# Fitting a nanobody to a MarR-type protein

A helical surface that mixes charged, small polar and hydrophobic side chains poses a problem of balance. A binder must cover enough of it to hold on, while compensating for the water it strips from polar groups. The target here, an HTH MarR-type domain-containing protein, presented such a surface to a nanobody.

Target sequence: MVCFGVYSASHAFTQAYRRVLAPWKLTYPQYLVIVALGEQEPRSVKELGEELFLDSGTLSPLIRRLEARGVVSRSRSPHDERVVEVALTDDGRALRSELSVVGAEIARCTGLTEEKARMLLDVVHDLNRVMRTTDEAIAS

Starting nanobody: QVQLQESGGGLVQAGGSLRLSCVASGRTSSDSDMVWFRQAPGKERKFVAAIHRGRTAYAESVKGRFTISRDNAKNTVHLQMNSLKPEDTAVYYCHSDGIGGFFSYWGKGTQVTVSS

Modelled complex:
Amino acid sequence: MVCFGVYSASHAFTQAYRRVLAPWKLTYPQYLVIVALGEQEPRSVKELGEELFLDSGTLSPLIRRLEARGVVSRSRSPHDERVVEVALTDDGRALRSELSVVGAEIARCTGLTEEKARMLLDVVHDLNRVMRTTDEAIAS
Amino acid sequence: QVQLQESGGGLVQAGGSLRLSCVASGRTSSDSDMVWFRQAPGKERKFVAAIHRGRTAYAESVKGRFTISRDNAKNTVHLQMNSLKPEDTAVYYCHSDGIGGFFSYWGKGTQVTVSS
């Protein structure tokens, strides 16, 4: 039951993040946006959506809420005014740094060693890449 | 696989300065988030300052007094602490995240004591 195993593990991670993120009043997708911007900013909404597997209908309201909280800012790209770019504010960068401990708390819940976590990440990245390519080919 | 060692703590009078250092060894990246936390007696560990990809962030209580910097050639992060107050008394810990942010590495801490 490989497919159900992946489905149930994903659900378990989502529940764990909901509990661990509660003190910061963040949802898991909001946390993922903050982490992604900490790795590279500014980024377009399209780029964030591609990395996080979220469509713009889900992502845009999420970003607006982070902006209202003072965590991110939105601006138009200097290269293309039709493109909205997102960056962390100073408060957002501080929050991103406070959140650096979240992953370890989740890891503790799983019992994964660093080696097994690395192996799992590689497998999941390969699976996601192949399945996205297959879906695009079928949909054409 | 990452080991962190803090140094530079000590006893200093209010208004004084200290410079903390954190040397990282093992598999580290210049892109790693390097964070200073502190823990006062009987209190929770609190964020102080961070540096990630050349960008810095500070807790409000230390802005303008503390400066974080990074020497990638020496795998060392520094925290310059000026205008120290008794409220800055704490054990200061260096922190780095592991693979994909899924693990934490902590130093053993260095004591900073600010007397009035």
């Amino acid at each position: 039951m490989v497919c159900f195993g992946v489905y149930s593990a994903s659900h378990a991670f989502t529940q764990a993040y909901r509990r661990v993120l509660a003190p910061w009043k963040l949802t898991y997708p909001q946390y993922l946006v903050i982490v992604a911007l900490g790795e590279q900013e500014p980024r377009s909404v399209k780029e964030l959506g591609e990395e996080l597997f979220l469509d713009s209908g889900t992502l845009s309201p999420l970003i607006r809420r982070l902006e209202a909280r003072g965590v991110v800012s939105r601006s138009r790209s200097p290269h293309d005014e039709r493109v909205v770019e997102v960056a962390l504010t100073d408060d957002g960068r501080a929050l991103r740094s406070e959140l650096s401990v979240v992953g370890a708390e989740i890891a503790r819940c799983t019992g994964l060693t660093e080696e097994k976590a690395r192996m799992l990440l590689d497998v999941v990245h390969d699976l996601n890449r192949v399945m996205r390519t297959t879906d695009e080919a079928i949909a054409s | 696989q990452v080991q962190l060692q803090e140094s530079g703590g000590g006893l200093v009078q209010a208004g004084g300065s200290l410079r903390l250092s954190c040397v990282a060894s093992g598999r580290t990246s210049s892109d790693s988030d390097m964070v200073w936390f502190r823990q006062a007696p009987g209190k929770e560990r609190k964020f102080v300052a961070a540096i990630h990809r050349g960008r810095t962030a500070y807790a409000e209580s230390v802005k303008g007094r503390f400066t974080i910097s990074r020497d990638n050639a020496k795998n060392t992060v520094h925290l310059q602490m000026n205008s120290l107050k008794p409220e800055d008394t704490a054990v200061y810990y260096c922190h780095s995240d592991g693979i994909g942010g899924f693990f934490s590495y902590w130093g053993k801490g260095t004591q900073v004591t600010v007397s009035s």

All structures and outcomes below were computed, with no binding measurements to support them. Residues are numbered sequentially along each chain, without an antibody numbering scheme. Each mutation was made in the best design so far, called the reference, and judged against it.

## Step 1. D97E

The CDR3 mutation D97E was predicted to stabilize the complex and entered the reference. The aspartate had only grazed target S100. Glutamate, one methylene longer, packed against that serine and formed a salt bridge with target R96. The extra reach probably outweighed two lost packing contacts, those of binder R53 with target E39 and binder H95 with target V101.

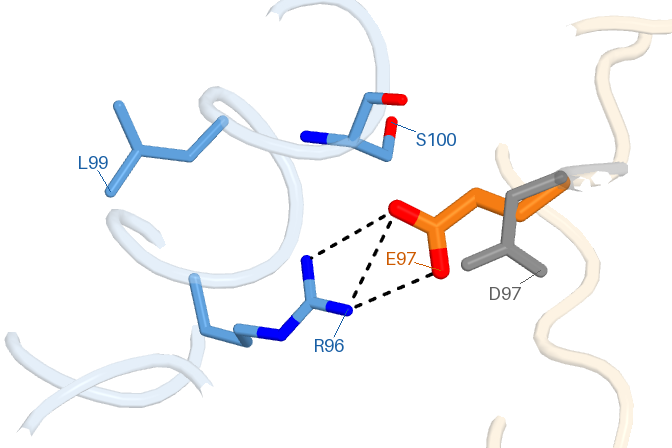
D97E is shown with the old side chain in gray, the new one in orange and target R96, L99 and S100 in blue. Throughout, dashed lines are the polar contacts of just the one model drawn; a bond that most other predictions lack is treated as absent in the text.

## Step 2. F103L

F103L, also in CDR3, was predicted to destabilize the complex and was discarded. The phenylalanine ring had lain across target A107, T113, E114 and A117, whereas leucine kept only the contact with E114. Hydrophobicity alone apparently could not replace the ring's breadth.

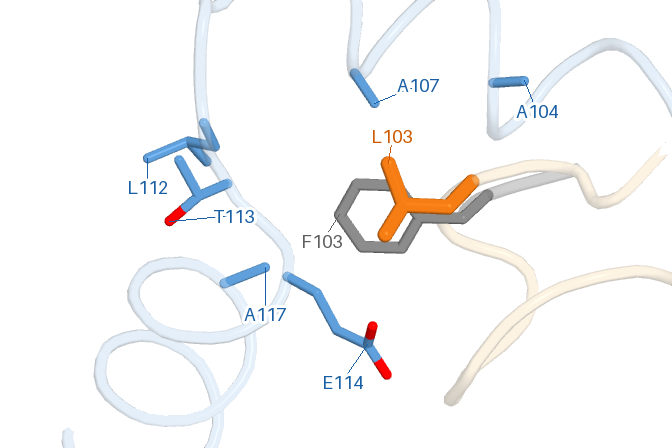
F103L is shown with target A107, T113, E114, A117 and their neighbors.

## Step 3. A50G

In CDR2, A50G stabilized the modelled complex and was carried forward. Alanine and glycine both merely brushed target S97, but with the methyl group gone, binder V35 packed against that serine and binder H95 regained target V101. Removing a little bulk may have let the surrounding surfaces settle together.

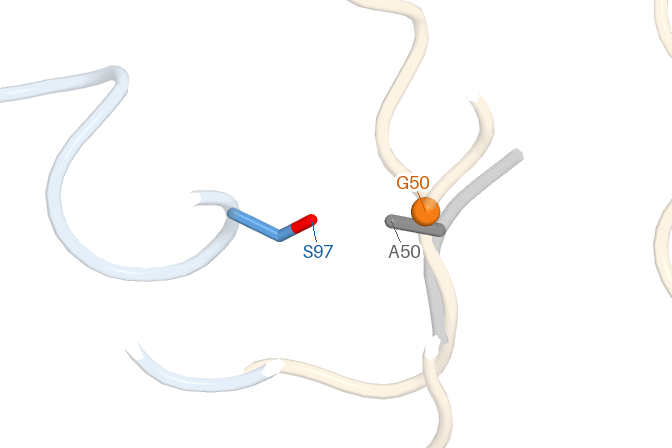
A50G is shown beside target S97.

## Step 4. V35K

The CDR1 mutation V35K was predicted to destabilize the complex greatly, so valine stayed. Lysine retained the packing on target S97 and extended to S100, but binder H95 lost its hydrogen bond to target S100 and its contact with V101. The long, charged chain probably intruded on its neighbor, and it found no salt bridge in return.

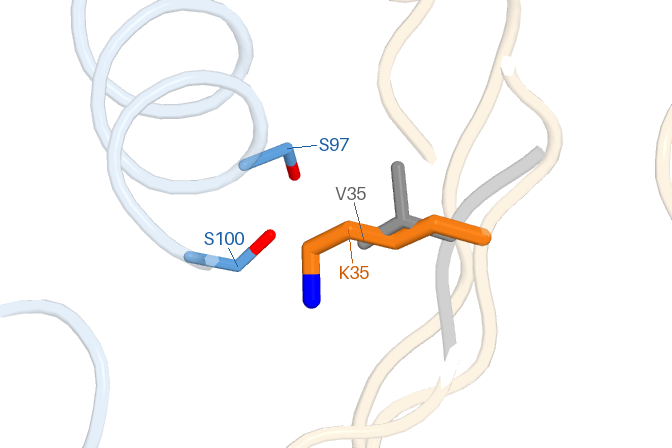
V35K is shown with target S97 and S100.

## Step 5. R55Y

R55Y in CDR2 left predicted stability about the same and was not adopted. Arginine had engaged target E41 through packing, a salt bridge and a backbone hydrogen bond, although it sat near the like charge of target R93. Tyrosine instead rested against target G38 and R93.

Binder H52 gained contacts with target S97, while binder D33 lost its salt bridge to target R96 and binder R53 its hydrogen bond to the target E39 backbone. Gains and losses seemed to cancel.

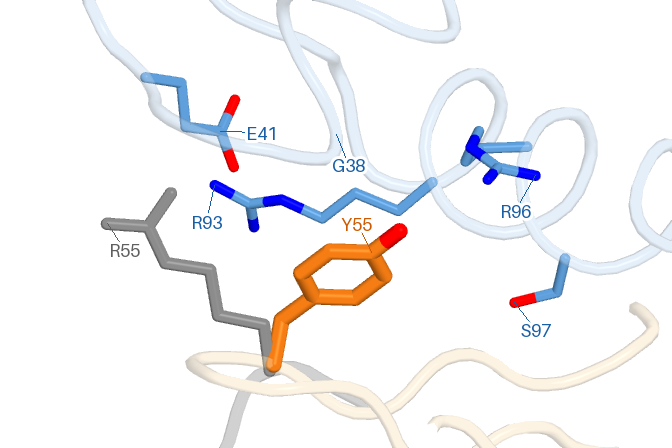
R55Y is shown among target G38, E41, R93, R96 and S97.

## Step 6. I99D

The CDR3 mutation I99D was predicted to be neutral, and the reference stood. Isoleucine had packed against target R118. Aspartate offered the complementary charge but scarcely reached the arginine, a reminder that nearby opposite charges do not guarantee a salt bridge.

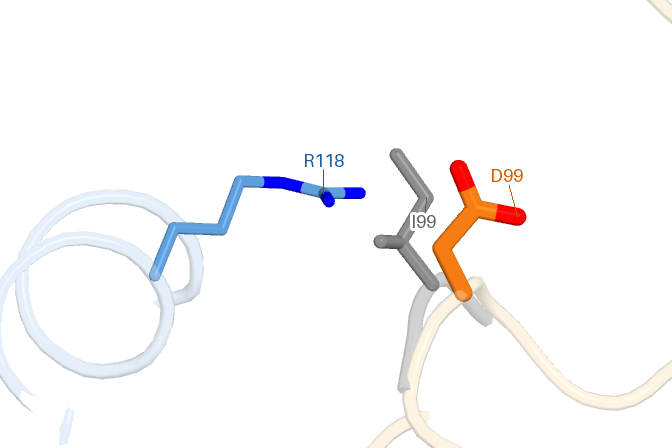
I99D is shown beside target R118.

## Step 7. F102N

F102N in CDR3 destabilized the computed complex and was rejected. Phenylalanine had nestled among target F13, I106, A107, L112 and A117, with its backbone hydrogen-bonded to that of target A104. Asparagine made only glancing contacts with target Y17, G103, A104 and A107. A small polar amide was probably a poor match for this hydrophobic patch.

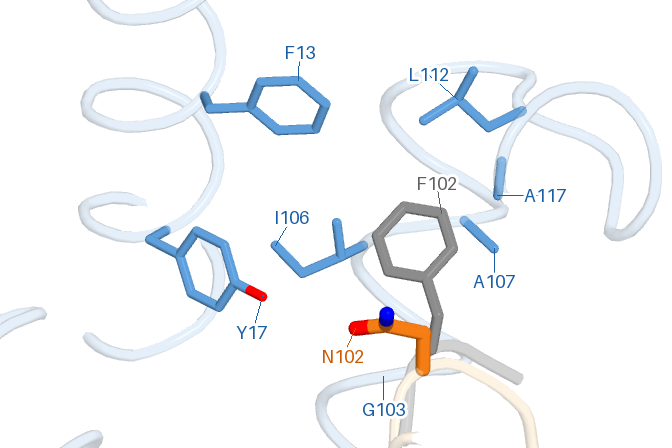
F102N is shown with target F13, Y17, G103, I106, A107, L112 and A117.

## Step 8. Y105N

With Y105N in CDR3, predicted stability was essentially unchanged, and tyrosine was retained. Its hydrogen bond to target E114 disappeared in the variant, where asparagine found no lasting partner. That bond apparently contributed little, perhaps because water could satisfy the glutamate equally well.

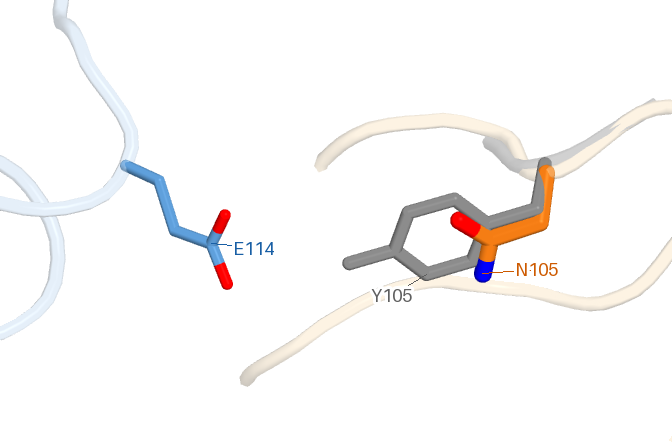
Y105N is shown beside target E114.

## Step 9. Y58R

The CDR2 mutation Y58R neither stabilized nor destabilized the modelled complex appreciably and was set aside. Both side chains only skimmed target A94. Binder R53 lost its hydrogen bond to the target E39 backbone and binder F102 its packing on target A117, without evident cost.

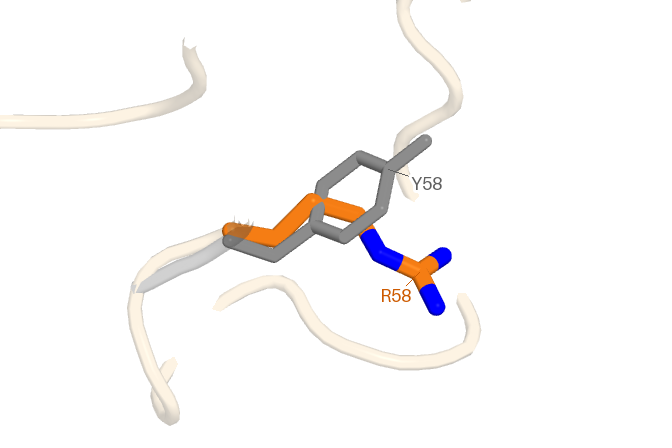
Y58R is shown with no target residue near enough to be drawn.

## Step 10. A57V

A57V in CDR2 was predicted to destabilize the complex, so alanine remained. Both residues packed against target R93 and A94, and binder H52 even gained packing on target G38. The contacts did not explain the result, although a branched side chain may have fitted less comfortably against the helix.

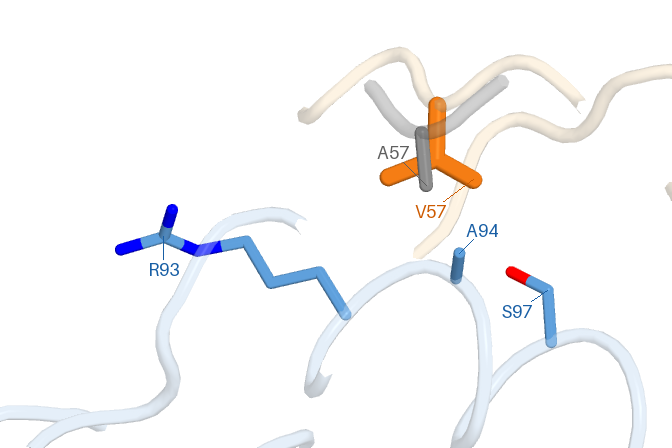
A57V is shown with target R93, A94 and S97.

## Step 11. D33L

The CDR1 mutation D33L was predicted to stabilize the complex and joined D97E and A50G in the reference. Aspartate had formed a salt bridge with target R96. Leucine exchanged this for packing on target R96 and S97, while binder H52 gained packing on target G38.

Arginine offers a hydrocarbon stem as well as a charged tip. With binder E97 already pairing with the charge, nonpolar cover may have been worth more than a second carboxylate.

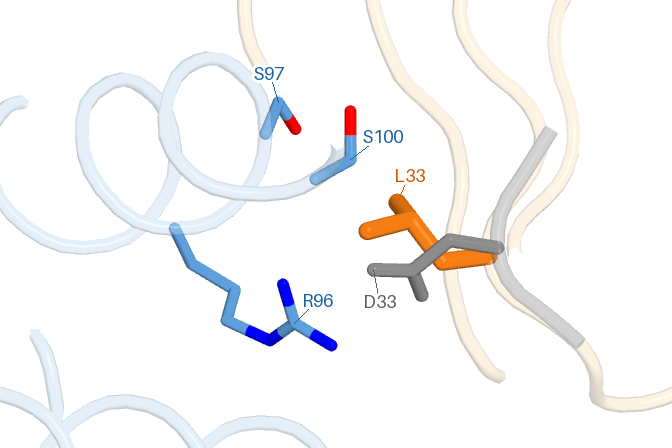
D33L is shown with target R96, S97 and S100.

## Step 12. G50R

G50R in CDR2 was predicted to destabilize the complex severely and was dropped. Glycine had lain just within reach of target S97. The arginine variant could not be placed reliably on the target, so its contacts were unknown, but a lack of room would agree with the earlier preference for glycine over alanine.

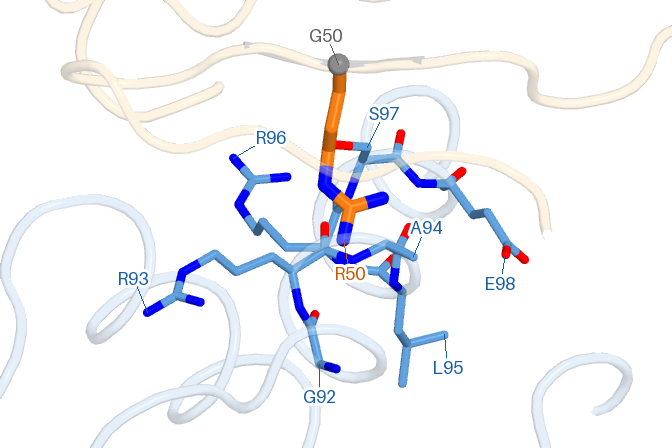
G50R is laid onto the earlier design's pose, beside target residues G92 through E98.

## Step 13. H52R

In the predictions, the CDR2 mutation H52R destabilized the complex, and histidine was kept. Histidine had packed against target G38 and E39, hydrogen-bonding to both. Arginine bonded to both backbones and formed a salt bridge with E39, but no longer packed on G38.

Meanwhile, binder R53 lost its own salt bridge and packing with target E39, and binder D31 came near that glutamate's like charge. The new ion pair thus appeared to displace an existing one while adding repulsion.

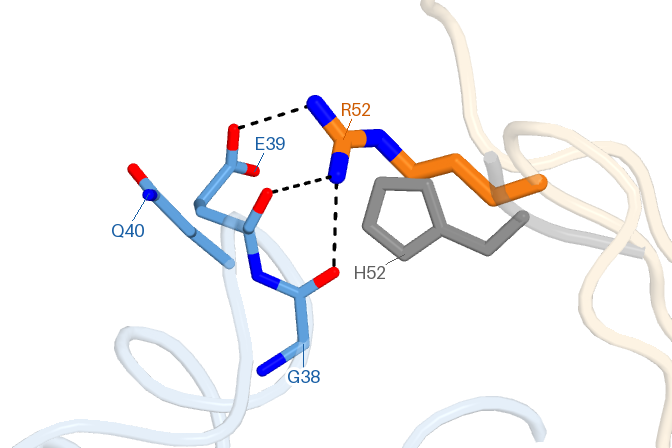
H52R is shown with target G38, E39 and Q40.

## Step 14. I99L

I99L in CDR3 made no clear difference to predicted stability and was not carried forward. In this reference, isoleucine only brushed target E114 and R118, whereas leucine packed against target A117 and R118. Together with the neutral aspartate substitution, this suggested a tolerant position.

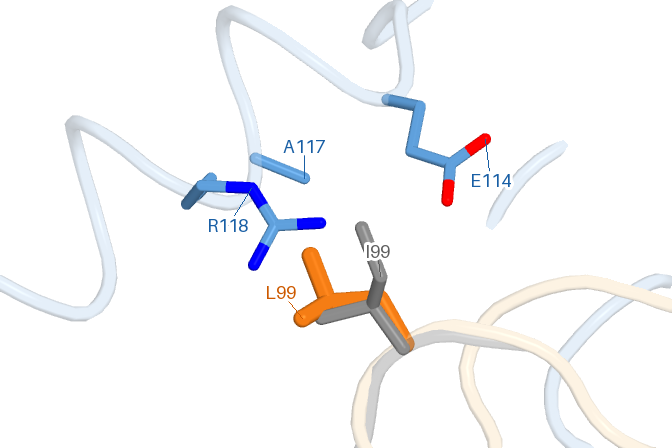
I99L is shown with target E114, A117 and R118.

## Step 15. G50D

G50D in CDR2 strongly destabilized the modelled complex and was rejected. Unlike glycine, aspartate packed against target S97 and hydrogen-bonded to it, and binder R55 gained a bond to the target G38 backbone. However, binder L33, F37 and H52 lost their packing on target R96, V101 and G38, respectively. A side chain here probably propped the surfaces apart, consistent with glycine outperforming alanine and arginine as well.

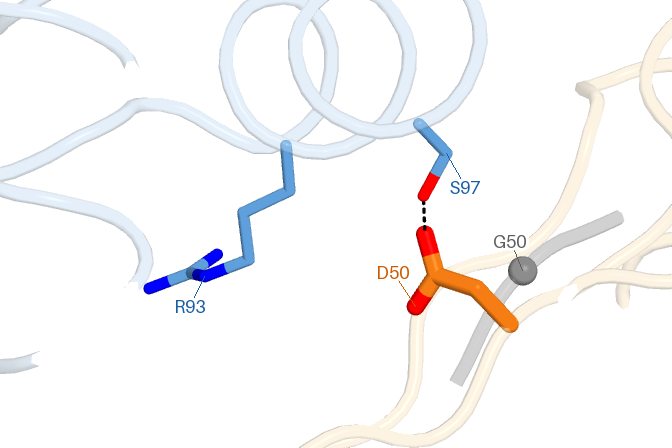
G50D is shown with target R93 and S97.

## Step 16. R27K

The CDR1 mutation R27K was neutral for predicted stability, leaving the reference unchanged. Arginine had sat near the like charge of target R118, while lysine made no persistent contact. Binder R55 also shifted its backbone hydrogen bond from target E41 to G38. Any relief of repulsion was apparently too small to matter.

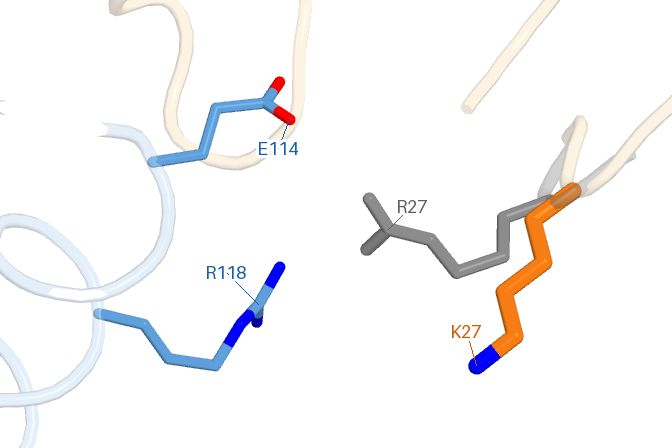
R27K is shown with target E114 and R118.

## The resulting design

The best design combined D33L, A50G and D97E. Its interface was modelled with confidence, and its complex was predicted to be far more stable than that of the starting nanobody.

Final nanobody: QVQLQESGGGLVQAGGSLRLSCVASGRTSSDSLMVWFRQAPGKERKFVAGIHRGRTAYAESVKGRFTISRDNAKNTVHLQMNSLKPEDTAVYYCHSEGIGGFFSYWGKGTQVTVSS

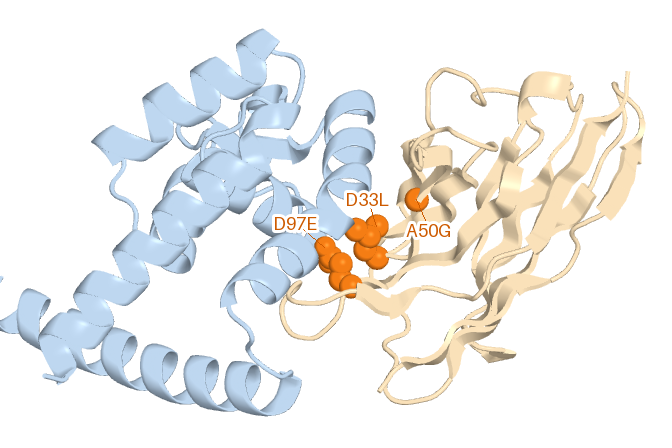
The whole final complex is shown with the target in pale blue, the binder in pale orange and the side chains that differ from the start as orange spheres.

## What this target wants from a binder

Along the target helix from R93 to V101, the predictions favored a close fit: glycine at binder position 50, alanine at 57, leucine at 33 and a glutamate at 97 long enough to reach target R96. Binder V35 and H95 added packing there, as did the untested framework residues F37, F47 and W106.

On the target patch around A107 and A117, the models preferred aromatic rings at binder positions 102 and 103. At the acidic target residues E39 and E41, they favored histidine at binder position 52, alongside salt bridges from binder R53 and R55, although tyrosine served about as well at 55. Binder positions 27, 58, 99 and 105 tolerated the substitutions tried.

The predictions argued most strongly against larger, charged residues at binder positions 35 and 50. They also disfavored branching at 57, arginine at 52 and smaller replacements for either CDR3 phenylalanine.